A nanobody against a Ramlibacter surface antigen domain protein

A tyrosine on a β-strand stands out at this site on the target, a surface antigen domain-containing protein from Ramlibacter. Around it lie a phenylalanine, a helix rich in aliphatic side chains, and a pair of aspartates. All structures and binding effects here are model predictions, and experiments might show something different.

The target sequence, possibly one domain of the protein: MQPLAWTLLAGLGVACPLAWSQGVRSAQDTPLAMFDDEDIRLMQGAIQQALDSGQRVEWRNDKTRSRGTATPSPAATENCRNLAVENRHKSKVGNMKYQFCKVDGTWKAVS

The starting nanobody: DVQLVESGGGLVQPGGSLRLSCAASESVQRFPMMAWYRQGPGEQRELVAVILPGDLIQYADSVKGRFTISRDNAKNMVYLLMSNLRPEDTAVYYCNRSVNSPWGQGTQVTVSS

Numbering is sequential along each chain, with no antibody scheme. Every swap is in the binder, and each mutant is made from and compared with the template, the best design so far.

What does L52M do in CDR2? Predicted binding is essentially unchanged. The leucine only grazes target I40 and M43, while methionine rests against M43 and Q44, and the binder settles a little differently. The closer contact brings no clear benefit, so the leucine stays.

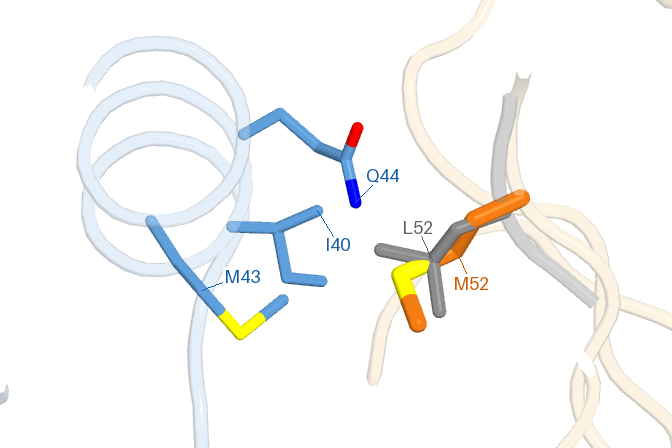
L52M near target I40, M43 and Q44, with the old side chain gray, the new one orange and target residues blue. In every panel, a dashed line is a polar contact in that particular model; the discussion ignores those that don't recur across predictions.

How do D55Y and L56Y in CDR2 fare with S98L and S101T in CDR3? The predicted effect is strongly negative. In the template, binder L56 lies against target Y98 and F100, and binder S98 hydrogen-bonds to target D37. The mutant cannot be placed reliably on the target, so it has no new contacts to read, and no single swap can be blamed.

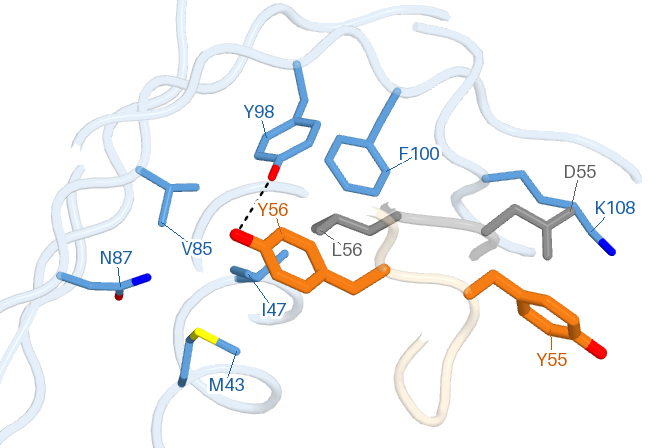
L56Y and D55Y, with target residues including I47, Y98, F100 and K108.

What about S98T alone? Predicted binding is reduced. Threonine keeps a hydroxyl, yet it touches target D37 without making the serine's hydrogen bond. The binder moves, and its N100 loses contact with target D36. The added methyl group may keep the hydroxyl from lining up with the carboxylate.

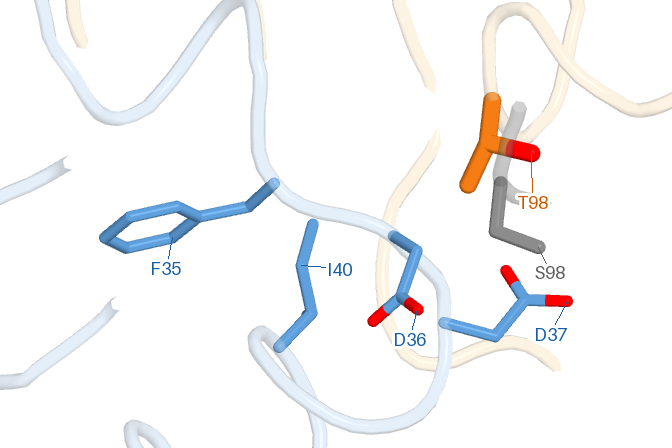
S98T beside target F35, D36, D37 and I40.

What happens with L56M in CDR2? Predicted binding is improved, and this mutant becomes the template. Methionine keeps the leucine's contacts with target Y98 and F100 and also reaches I47. A longer, flexible, nonpolar side chain seems to fit this hydrophobic patch between helix and strand more fully. Binder framework residue E46 also meets target A27.

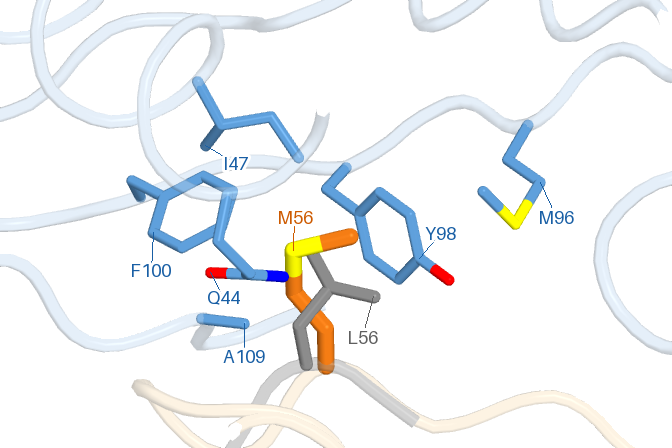
L56M among target I47, M96, Y98 and F100.

How does P32I in CDR1 combine with P53A and G54V in CDR2 and S98N in CDR3? The predicted effect is neutral, and none is kept. Binder I32 adds target R41 to its neighbors, A53 makes a backbone hydrogen bond to K108, V54 leans on Q44 and F100, and N98 preserves the bond to D37. However, the repositioned binder brings its R71 close to target K108, and repulsion between these positive charges may offset the gains.

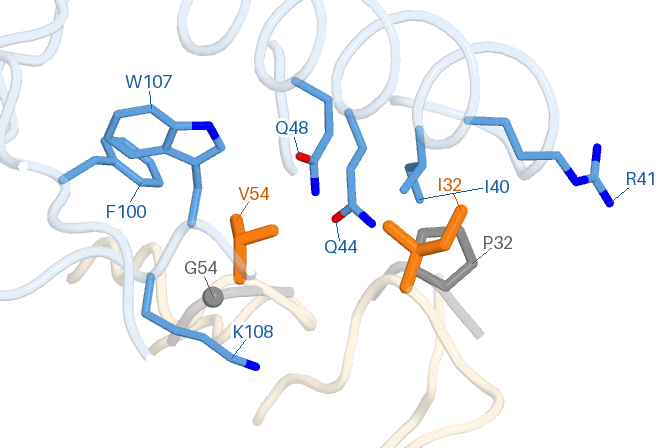
G54V and P32I, with target I40, R41, Q44, F100 and K108.

What comes of S101R in CDR3? Predicted binding stays about level, so the serine remains. It hardly reaches target D37, whereas arginine forms a salt bridge there. At the same time, binder R97 loses its own salt bridge to D37, which suggests that one arginine simply replaces the other.

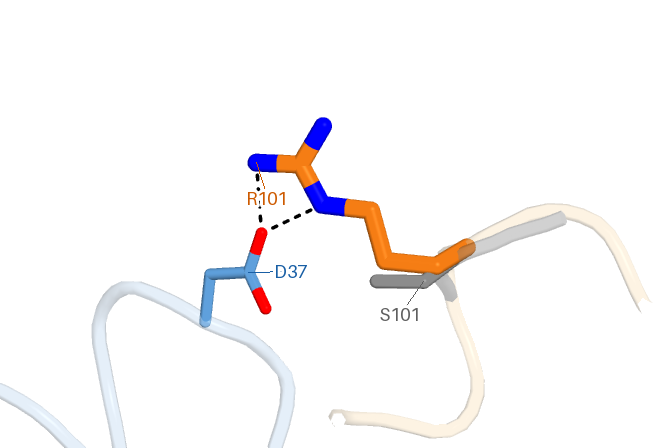
S101R and target D37, with the old binder laid onto the new pose.

What if CDR2 takes M56K? The mutant is far inferior by the score. Lysine still touches target Y98 but leaves I47 and F100, turning toward A109 and hydrogen-bonding to the backbone of S111. Binder V50 also loses target L32. The charged tip probably avoids the hydrophobic patch, and its new bond does not appear to repay that loss.

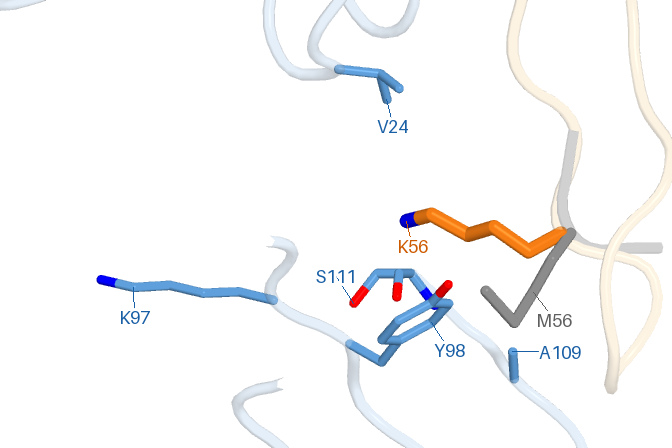
M56K with target Y98, A109 and S111, the old binder laid onto the new pose.

How does L52I compare? The predicted effect is negative. In this template, binder L52 sits against target M43, while isoleucine contacts L32 and Q44 instead. Leucine and methionine, which performed alike here, can both reach M43, so branching close to the backbone may steer isoleucine away from a useful partner.

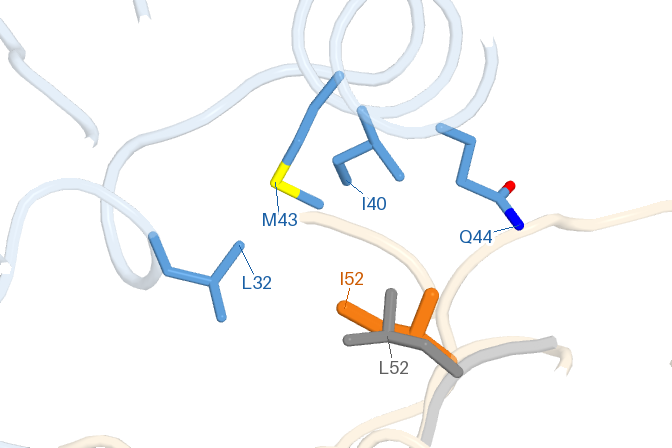
L52I among target L32, I40, M43 and Q44.

And S98L by itself? Predicted binding is reduced. Leucine lies against target D36 and D37 but cannot make the serine's hydrogen bond to D37. Trading a polar partner for a hydrocarbon beside two carboxylates is the likely cost, even though binder L52 gains contact with target I40.

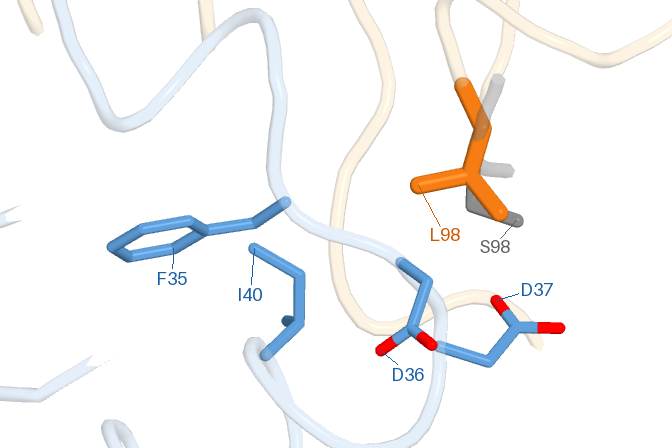
S98L next to target F35, D36, D37 and I40.

What does M33K do in CDR1? This mutant is superior by the score and takes over as the template. Methionine offers only nonpolar contact with target L32 and I40. Lysine keeps I40 and hydrogen-bonds to the backbone of target L32, A33 and F35, whose carbonyl oxygens are natural partners for its amino group.

The binder also resettles, with framework Y37 against target A27 and framework R45 bonded to it backbone to backbone. These gains seem to outweigh the loss, in this model, of the bond from binder S98 to target D37.

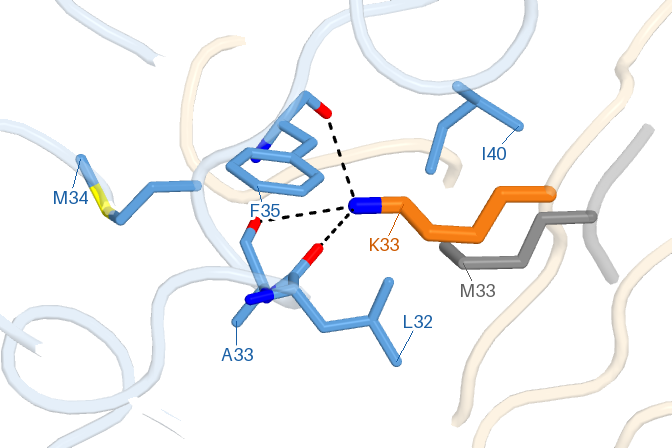
M33K with target L32, A33, M34, F35 and I40.

What follows from L52F, D55N, I57T and Q58W, all in CDR2? Predicted binding is improved, and all four enter the template. Binder F52 keeps target L32, I40 and M43 and adds Q44, while W58 extends the glutamine's contact with target M96 to T30 and L32. Binder N55 stays peripheral, and T57 retains a backbone hydrogen bond to target Y98.

The binder adjusts, and its K33 gives up bonds to target L32 and A33. Broader aromatic coverage of nonpolar surface is a plausible reason for the gain, but no swap is tested separately.

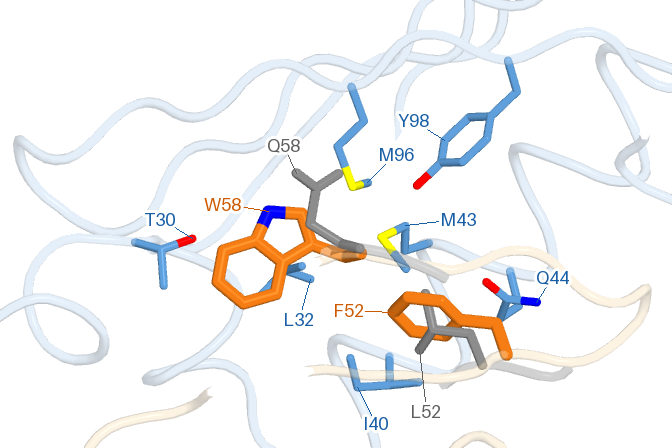
L52F and Q58W, with target T30, L32, I40, M43, Q44 and M96.

What is the effect of S98R in CDR3? Predicted binding is sharply reduced. In this template, binder S98 again hydrogen-bonds to target D37. Arginine might seem a natural partner for that aspartate, but it only brushes it and forms no salt bridge, and the binder is displaced. The long side chain apparently cannot take over the serine's role in these surroundings.

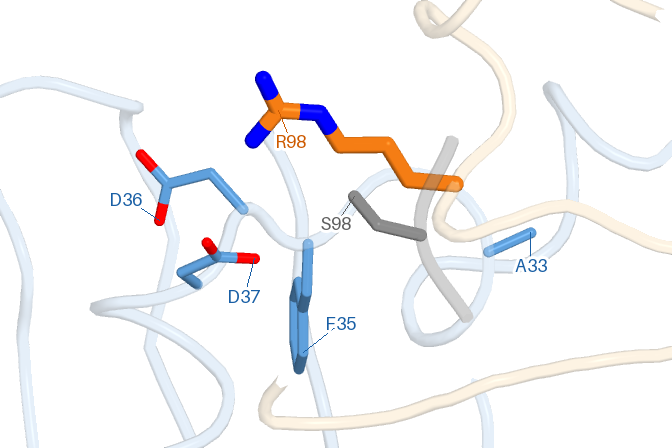
S98R near target A33, F35, D36 and D37.

How do G54D and N55G in CDR2 fare alongside S98N and S101G in CDR3? The predicted effect is strongly negative. Binder D54 keeps the backbone bond to target A109, and positions 55 and 101 contribute little before or after. The clearest change is that binder N98 misses the hydrogen bond to target D37. The new glycines may also loosen the loops, but the contacts leave the size of the drop unexplained.

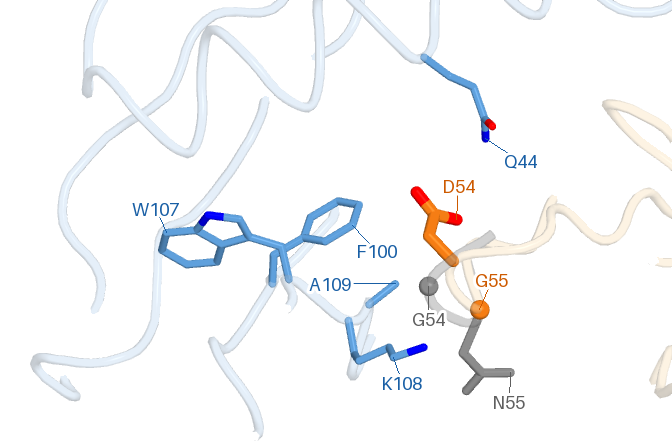
G54D and N55G, with target Q44, F100, K108 and A109.

What about G54Q, N55K, T57Y and W58V in CDR2? By the score, the mutant is much inferior. Backbone bonds to target A109 and Y98 survive, but binder V58 no longer reaches target T30, and framework L47 leaves target L32 as the binder moves. Binder K55 also lies near the like-charged target K108. Losing the tryptophan's broad face may matter, though its share cannot be separated.

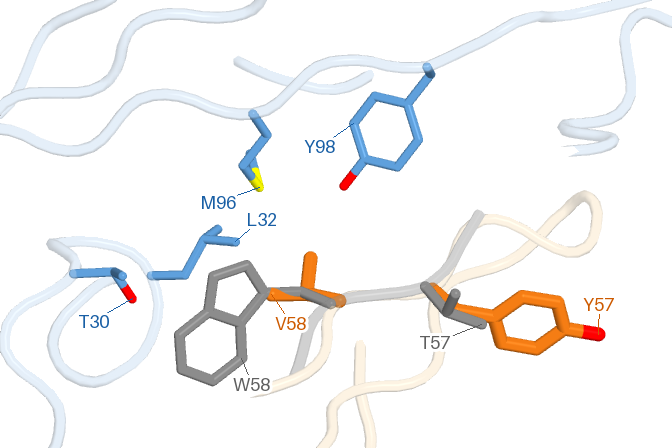
W58V and T57Y, with target T30, L32, M96 and Y98.

How does N100D in CDR3 turn out? Predicted binding is about the same, and the swap is not kept. The asparagine only skims target D36, and aspartate has no lasting contact at all. The position seems too far from the acidic pair for the added charge to matter much.

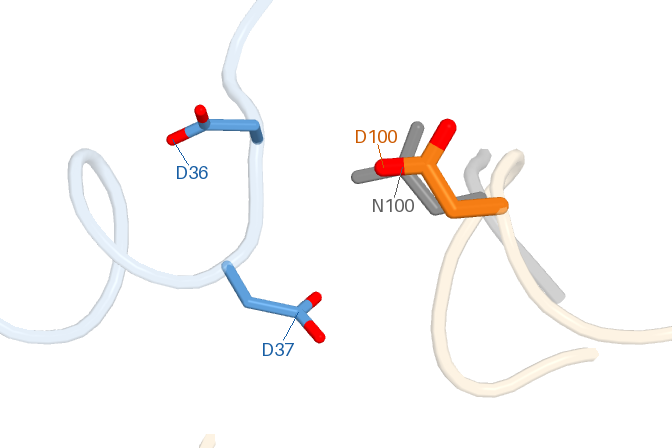
N100D near target D36 and D37.

What happens with M56E in CDR2? The predicted effect is negative. Glutamate stays against target Y98 and F100 and hydrogen-bonds to Q44, but loses I47. As with lysine, a charged group appears to be a poor substitute for methionine in this nonpolar patch.

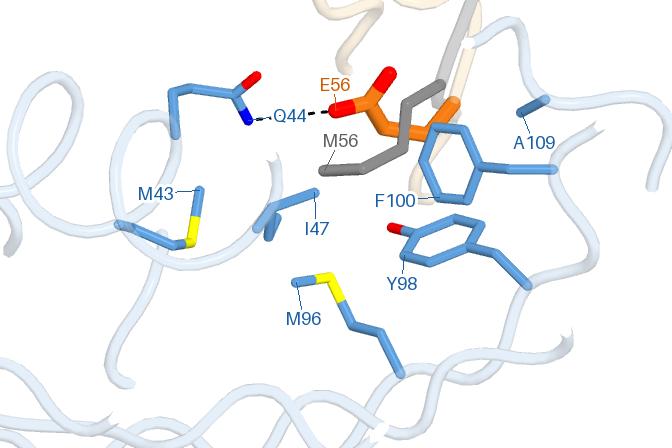
M56E among target Q44, I47, Y98 and F100.

What do R30N and P32G in CDR1 do together with G54D in CDR2 and S98R in CDR3? Predicted binding is improved, making this the new template. Binder G32 gives up the proline's contact with target I40 and bonds to D37 through its backbone, something proline's lack of an amide hydrogen would hinder. Binder D54 trades the backbone bond to target A109 for a hydrogen bond to Q44, R98 moves from D37 to lie against D36, and position 30 stays out of contact.

In the new arrangement, binder K33 bonds to the backbone of target L32 and F35, while W58 lets go of T30. S98R alone is strongly unfavorable, so its setting evidently matters. Perhaps G32 takes over the serine's job at target D37, but the credit belongs to the set.

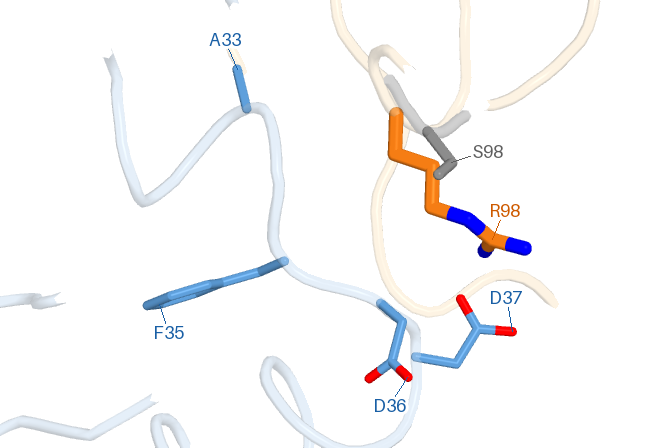
S98R with target A33, F35, D36 and D37, the old binder laid onto the new pose.

What results from V50I, F52H and P53S in CDR2 with V99K in CDR3? Predicted binding is greatly reduced, and no trustworthy placement emerges. In the template, binder V50 and F52 cover target L32, while V99 nestles against A27, A33 and M34 and pairs its backbone with A33. Putting polar or charged groups on these nonpolar surfaces may be the trouble, though no one swap is isolated.

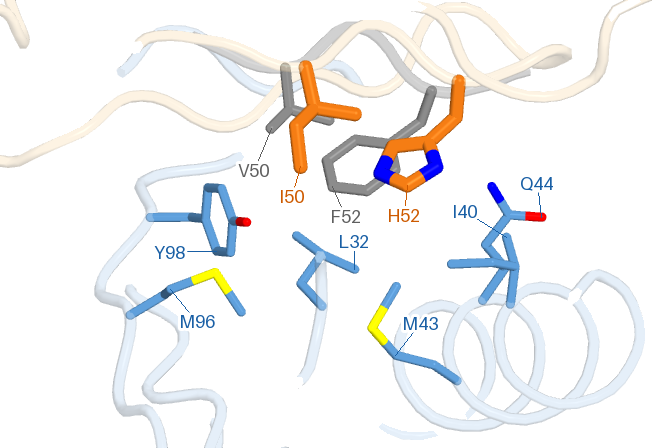
F52H and V50I, with target L32, I40, M43 and Q44.

The best design overall carries R30N, P32G, M33K, L52F, G54D, D55N, L56M, I57T, Q58W and S98R. It is far superior to the start by the score, and its interface is predicted with confidence.

Its sequence: DVQLVESGGGLVQPGGSLRLSCAASESVQNFGKMAWYRQGPGEQRELVAVIFPDNMTWYADSVKGRFTISRDNAKNMVYLLMSNLRPEDTAVYYCNRRVNSPWGQGTQVTVSS

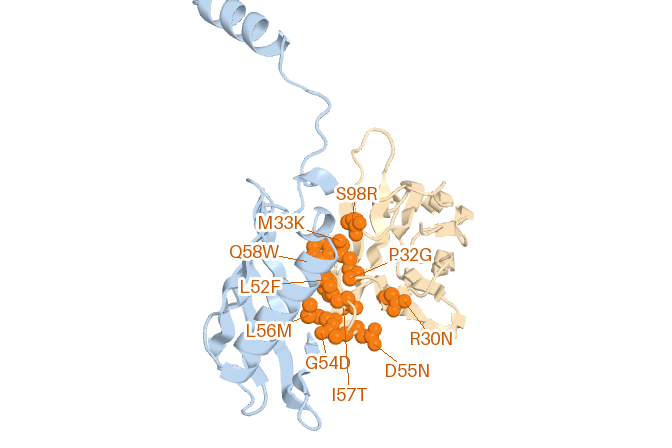
The whole final complex, with the target pale blue, the binder pale orange and side chains that differ from the start as orange spheres.

What does this target want from a binder? The predictions favor a flexible, nonpolar methionine at binder position 56, spanning target I47, Y98 and F100, and lysine at 33, bonding to the target backbone around L32 and F35. Each is supported by a single swap. They also favor, as part of a group, aromatics at 52 and 58 over target L32, I40, M43 and M96. Binder V50, V99 and the framework complete the modelled cover from target A27 to M34.

Target D37 appears to want a well-placed hydrogen-bond donor, either serine at binder position 98 or the backbone of G32 in the final arrangement, alongside the salt bridge from binder R97. The predictions argue against charge at 56, isoleucine at 52, and threonine, leucine or arginine as a lone replacement for S98. Extra charge at binder positions 100 and 101 brings no predicted gain.